The starting design is an antibody Fv set against a largely helical patch of the bacterial large ribosomal subunit protein uL22. Structures and binding effects alike are computed, and none should be taken as an experimental result.

Target: MESRAISRYNRVSARKARLVADVVRGLPVEQAVHALELMPKKAAPIIQKTILAAVANARQKDEAMGMSEADFVISEIIVEEGPTQKRIRARAQGRAFRIRKRTSHIKVTVAAGVETDNAAAGE

Starting design: VH: EVQLVESGGGLVQPGGSLRLSCAASGFTFSKAWMSWVRQAPGKGLEWVSLIFRGGITLYADSVKGRFIISRDNSKNTLYLQMNSLRAEDTAVYYCARFSLTVDFDVWGQGTTVTVSS VL: DIQLTQSPSFLSASVGDRVTITCRASQGISSYLAWYQQKPGKAPKLLIYGASRLQSGVPSRFSGSGSGTEFKLTISSLQPEDFATYYCQQTLFKLPFTFGQGTRLEIK

Computed backbone of the complex, before any changes:
Amino acid sequence: MESRAISRYNRVSARKARLVADVVRGLPVEQAVHALELMPKKAAPIIQKTILAAVANARQKDEAMGMSEADFVISEIIVEEGPTQKRIRARAQGRAFRIRKRTSHIKVTVAAGVETDNAAAGE
Amino acid sequence: EVQLVESGGGLVQPGGSLRLSCAASGFTFSKAWMSWVRQAPGKGLEWVSLIFRGGITLYADSVKGRFIISRDNSKNTLYLQMNSLRAEDTAVYYCARFSLTVDFDVWGQGTTVTVSS
Amino acid sequence: DIQLTQSPSFLSASVGDRVTITCRASQGISSYLAWYQQKPGKAPKLLIYGASRLQSGVPSRFSGSGSGTEFKLTISSLQPEDFATYYCQQTLFKLPFTFGQGTRLEIK
């Protein structure tokens, strides 16, 4: 069985988010969460929250009641480029300037009852 | 056969630099998480640094800002650039493969770094 | 930092004895604990991972147990090749990854 969650309009570039996504793709959810907690990266807590949301969505289904994070793997994680926001900041009187903020969308699919990748074995 | 072979150790003065290499064989290096672990003479084991697949790096506080872990997947080689060396960096340095499920399952033989005047 | 304290630090035992080494964590670490054996002049060798799972190629006389804050490595019938230093380690629970101080096991 599969379930999905999406985090949209994240204030992190798609490139930076993909670096983190690549580390955890295919891992068991429990292990992915632990790896993300170690990373000093802006995208890590965002991806972690999205993974846990996908698991929570899965656990709402009758056939998945009683399952824990240990029962799920990350079967898919996709990072898409979102819109770039242009903001004008006024600081003290007399000046305004423009700021560009890249965004991204993160889509996570989790699945139960499948074999997991072993990230360290290099298999 | 899975194998890790360290090289580049030696005698270095305080403040000096040294670069360690670890040649890997027998597994898909580009998918592996790799680490350095050290052991001072007569002491226990101390984790130094880890590099994830994809290149994100982690460091122990004692080496942060001075040591740089890196990898070259085309050469199946892990590196540790050690700068601003201190006497307390004197140790045997082990290259190790890390797994979330199996921990440090493969170790090299180690290379000795001595920081002394 | 998570401190791992091994007891005893030194153990003298005879071939054939049953030996137990304890590792205590300063806070709960679930089952994220490994055990390593190290002989003089050699690299550490992984024995047990996930607190209780035996690594491939490790003799069945080695076993691990525990969860949370207290963990044990047991050797059911000590052999001559088992005289070494043993380390516990926590991984992936919290940085930095930490090792116990070691338990040196010697022949009586």

Residues are numbered sequentially along each chain, and those without a VH or VL label belong to the target. VH W33, F52 and I56 cover a hydrophobic surface that includes V20, V23, L27, A35 and M39, while VH R53 hydrogen-bonds to the backbone of D22, V23 and R25. VH L58, VL L95 and VL F97 gather around L38, and VL Y32 meets H34. CDR-H3 lies between Q31 and the target's C-terminal tail. Each variant is compared with the reference, the best design so far.

## Variant 1

Grafting VL Y32L onto the starting design leaves its predicted grip about unchanged. The CDR-L1 tyrosine rests against H34 and hydrogen-bonds to it, whereas leucine only grazes it, and VL L95 also slips off L38. The hydrogen bond therefore seems dispensable, but nothing is gained and the reference stays.

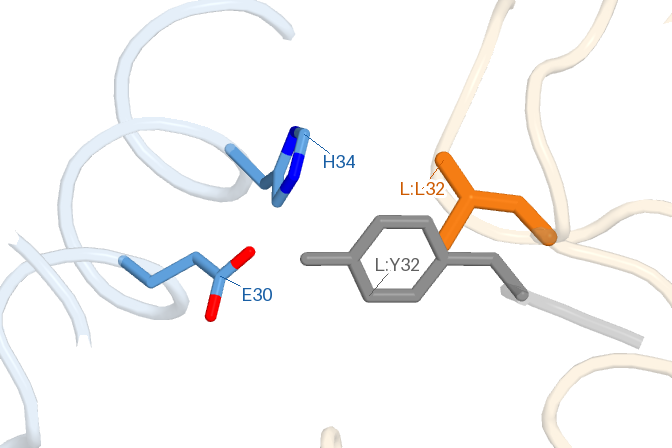
VL Y32L near target E30 and H34, with the old side chain in gray, the new one in orange and target residues in blue. Dashes in these pictures mark polar contacts in a single prediction; the text follows the consensus of the predictions, so the two can differ.

## Variant 2

Owing to VH T28V and VL L92Q/L95Y, the modelled complex weakens. VH position 28 loses its backbone hydrogen bond to G122, and the bulkier tyrosine at VL 95 hardly reaches L38. VL position 92 brushes H34 as before. A new contact between VH T101 and Q31 evidently does not compensate, and the mutations are dropped.

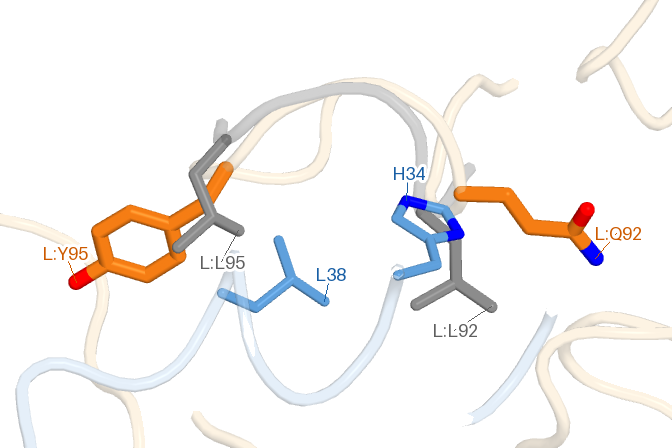
VL L92Q/L95Y beside target H34 and L38.

## Variant 3

With VL Y32S/F97M, the Fv is expected to bind less strongly. Two aromatic rings, one against H34 and one against L38, give way to side chains with no lasting target contact. VL L92 gains a backbone hydrogen bond to H34, but the lost ring surface probably matters more. The reference is kept.

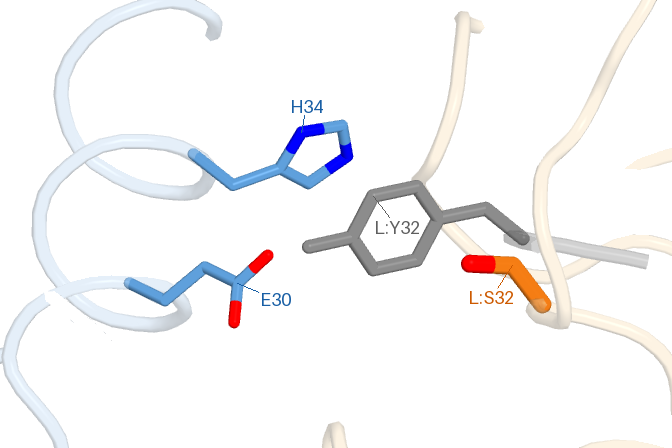
VL Y32S near target E30 and H34.

## Variant 4

Introducing VH L100I improves the predicted grip. Both side chains lie against Q31, so the contacts do not explain the gain. Isoleucine branches closer to the backbone and may steady CDR-H3 or fit the surface more snugly. This variant becomes the reference.

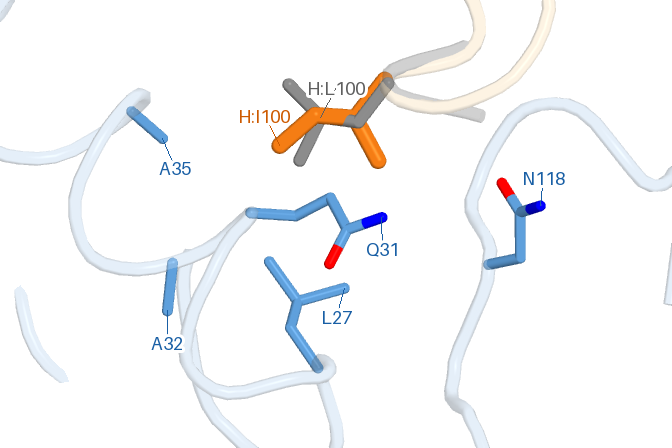
VH L100I among target L27, Q31, A32, A35 and N118.

## Variant 5

With VH S99A/T101S and VL K94S, the complex is predicted to strengthen. In the current reference, VH S99 hydrogen-bonds to N118 and touches A120; alanine holds neither contact. VH position 101 trades packing against Q31 for a backbone hydrogen bond to it. VL position 94 remains at the fringe of L38, and VL Y32 gains contact with E30. The credit cannot be divided from this comparison, and all three mutations are carried forward.

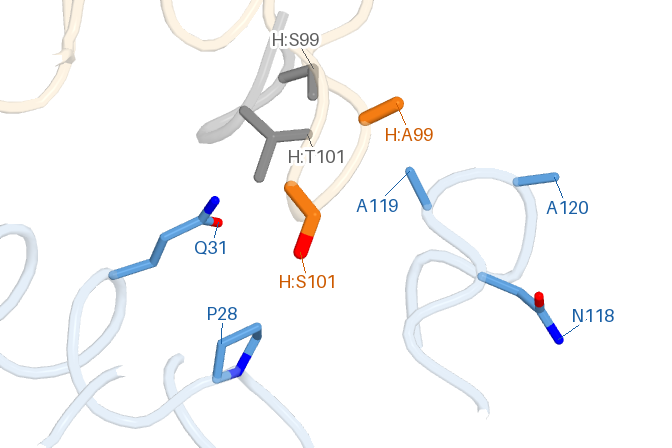
VH S99A/T101S near target Q31, N118 and A120.

## Variant 6

If the reference takes VH I56L and VL Y32G, it is expected to bind far less strongly. VH I56, in CDR-H2, had spanned V20, M39 and K41, while VL Y32 had covered E30 and H34. The variant has no reliable modelled placement, so its contacts cannot be read. Disturbing both sides of the interface may be too much, and the pair is discarded.

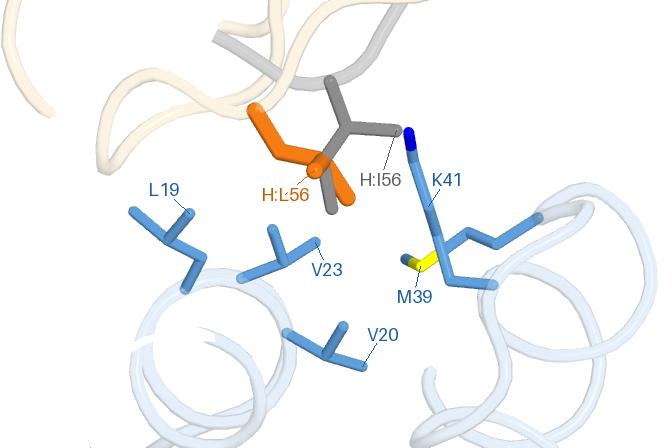
VH I56L near target V20, M39 and K41.

## Variant 7

Grafting VH K31S/I56L onto the reference greatly loosens its predicted hold. Serine gives up the CDR-H1 lysine's contact with E123. Leucine at VH 56 keeps K41 but leaves V20 and M39, suggesting that moving a side-chain branch can spoil a hydrophobic fit. Neither mutation is adopted.

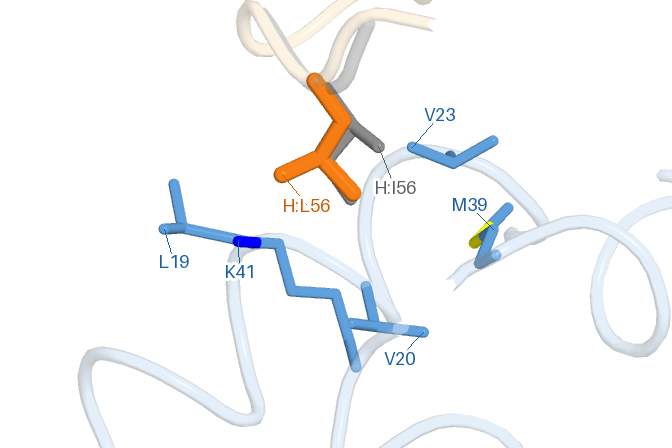
VH I56L beside target V20, V23, M39 and K41.

## Variant 8

Owing to VH I56L/S101T, the computed complex weakens sharply. This time the leucine lies against L19 and V20, abandoning M39 and K41. Threonine at VH 101 exchanges the backbone hydrogen bond to Q31 for packing, and VL Y32 loses E30. Leucine again covers only part of the isoleucine's site, and the reference stands.

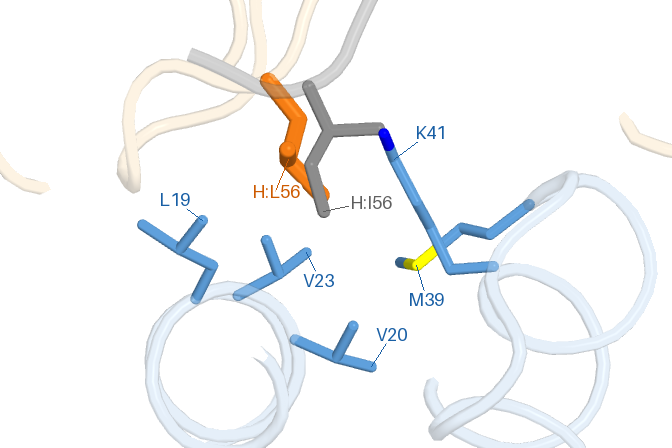
VH I56L among target L19, V20, M39 and K41.

## Variant 9

Carrying VH I56L/A99S, the Fv is predicted to bind much less strongly. The leucine reaches V23, M39 and K41 but misses V20, the serine touches A120, and the whole Fv shifts. VH L58 slides from L38 to P40, VH I100 moves from L27 to H34, and VL Y32 leaves E30. VH R53 gains a salt bridge to D117, which apparently cannot repay the disturbed packing. The variant is set aside.

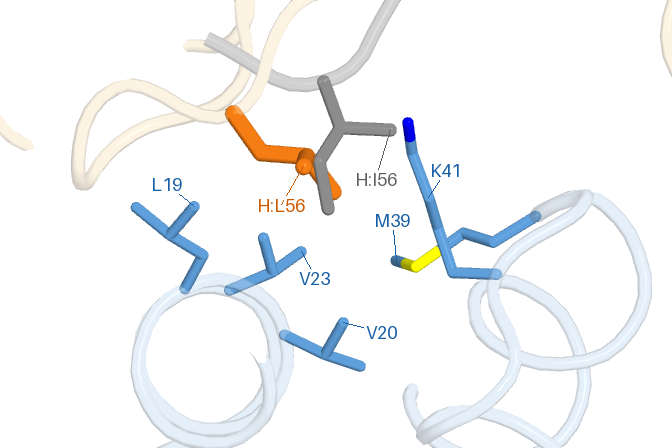
VH I56L near target V20, V23, M39 and K41.

## Variant 10

Placing VH L58M and VL F97W in the reference loosens its modelled grip substantially. The flexible methionine extends from L38 to M39 and P40, while VH I56 loses M39. Tryptophan fails to keep the phenylalanine's contact with L38, perhaps because it is too large. Either mutation could be responsible, and both are dropped.

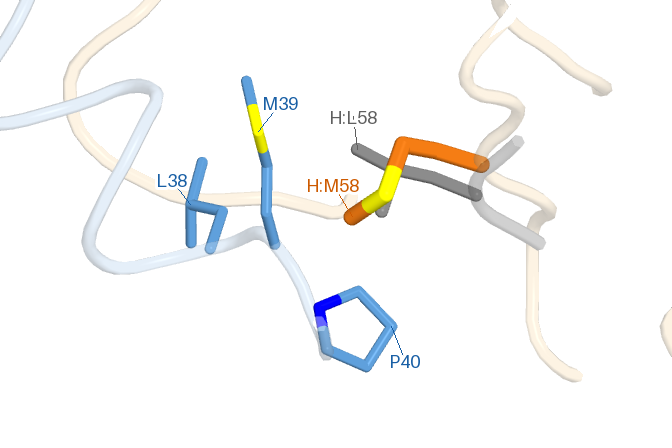
VH L58M alongside target L38, M39 and P40.

## Variant 11

Through VH A99S alone, the predicted complex weakens. Neither residue has a persistent target contact here, yet the Fv shifts on the target. The effect is probably indirect, with alanine supporting a more suitable CDR-H3 shape. Alanine stays, and this reversal suggests that it contributed to the gain in variant 5.

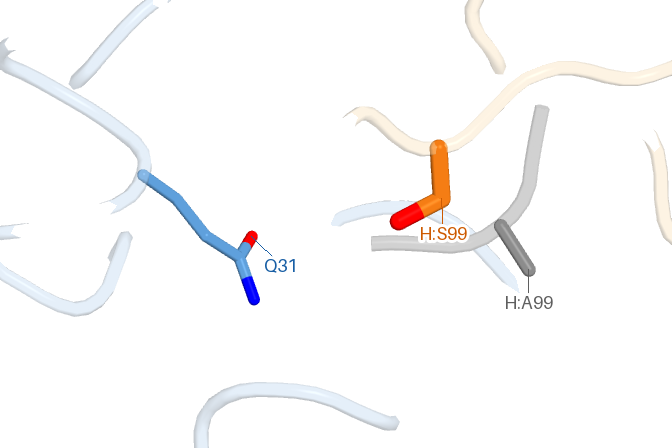
VH A99S near target Q31, with the old binder laid onto the new pose.

## Variant 12

If mutated by VH K31S/I56L/A99S, the Fv is expected to bind far more weakly. VH position 31 swaps its E123 contact for a backbone hydrogen bond to G122, and VH S99 skims A119 and A120. The leucine again takes V23 in place of V20. VH R53 loses its packing against V23, VH L58 leaves L38, and VL Y32 leaves E30. Contacts with the tail seem a poor exchange for these, and the reference is retained.

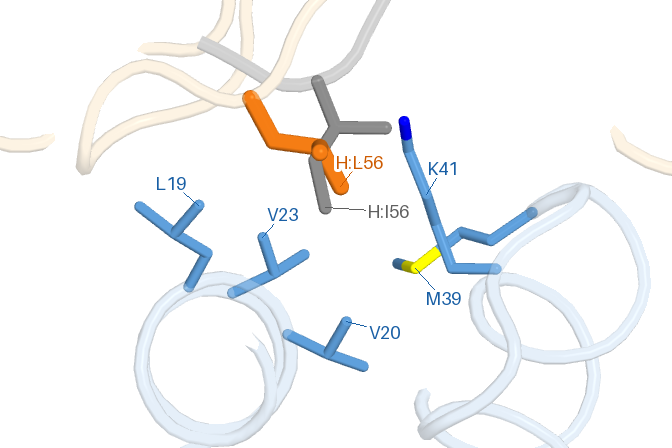
VH I56L with target V20, V23, M39 and K41.

## Variant 13

Grafting VH K31S/S101T onto the reference tightens its predicted grip. The serine leaves E123 and only brushes A119 and A120. The threonine, restoring the starting residue, gives up the backbone hydrogen bond to Q31 and lightly touches P28, Q31 and N118. These sparse contacts do not account for the gain, but the pair enters the reference. Each mutation previously fared badly alongside VH I56L, which points to that leucine as the likely liability.

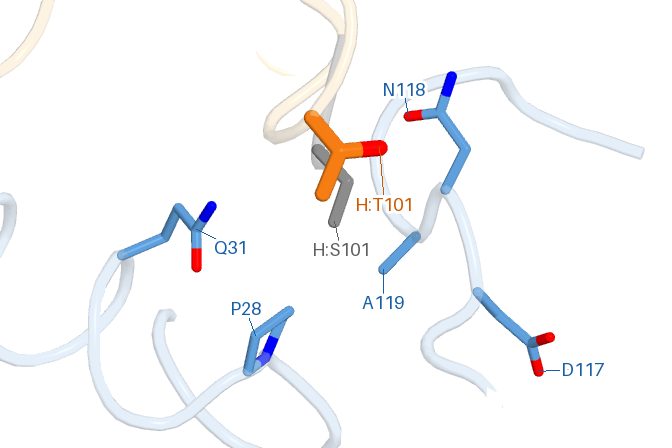
VH S101T near target P28, Q31 and N118.

## Variant 14

Owing to VH S31K and VL F93L/L95P, the modelled complex weakens severely. In the reference, VH S31 lies lightly along the tail, VL F93 rests against H34, and VL L95 against L38. No trustworthy placement emerges for the variant. Removing a ring and introducing proline may deform CDR-L3, though the three mutations cannot be separated. None is kept.

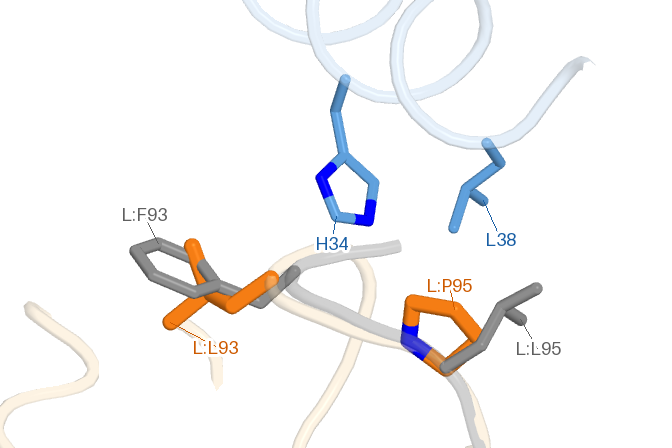
VL F93L/L95P beside target H34 and L38.

## What the target wants

The best design is variant 13, which differs from the start by VH K31S/S99A/L100I and VL K94S. It is predicted to bind far better than the starting Fv, with a confidently modelled interface.

Final design: VH: EVQLVESGGGLVQPGGSLRLSCAASGFTFSSAWMSWVRQAPGKGLEWVSLIFRGGITLYADSVKGRFIISRDNSKNTLYLQMNSLRAEDTAVYYCARFAITVDFDVWGQGTTVTVSS VL: DIQLTQSPSFLSASVGDRVTITCRASQGISSYLAWYQQKPGKAPKLLIYGASRLQSGVPSRFSGSGSGTEFKLTISSLQPEDFATYYCQQTLFSLPFTFGQGTRLEIK

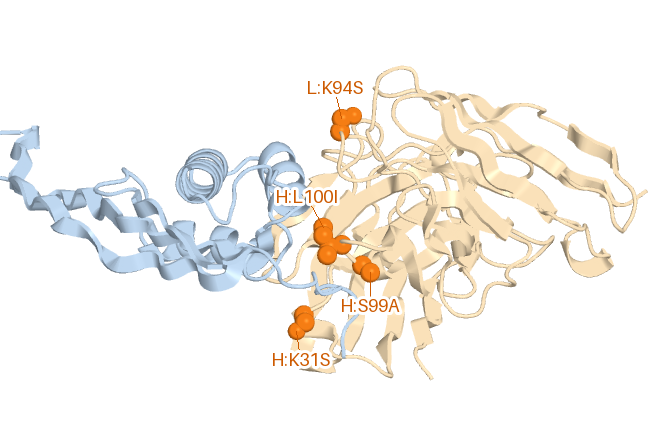
The whole final complex, with the target in pale blue, the binder in pale orange and side chains that differ from the start as orange spheres.

The predictions favor closely fitted hydrophobic side chains over the target's helical patch. Aromatic VH W33 and F52 cover V23, L27, A35 and M39, and VH R53 supplies hydrogen bonds to the neighboring backbone, although these positions are never varied. Isoleucine is preferred at VH 56, spanning V20, M39 and K41, and at VH 100, against L27 and Q31. L38 is served by leucines at VH 58 and VL 95 and phenylalanine at VL 97. H34 meets the rings of VL Y32 and F93, with leucine tolerated at VL 32.

Near the tail, where VH R97 hydrogen-bonds to the backbone of A121, the models favor alanine at VH 99 and the pairing of serine at VH 31 with threonine at VH 101. They argue against leucine at VH 56 and serine at VH 99. With less certainty, since the mutations come in combinations, they also disfavor very small residues at VL 32 and reshaping the cluster around L38. New polar contacts appear to be worth little when they come at the cost of this packing.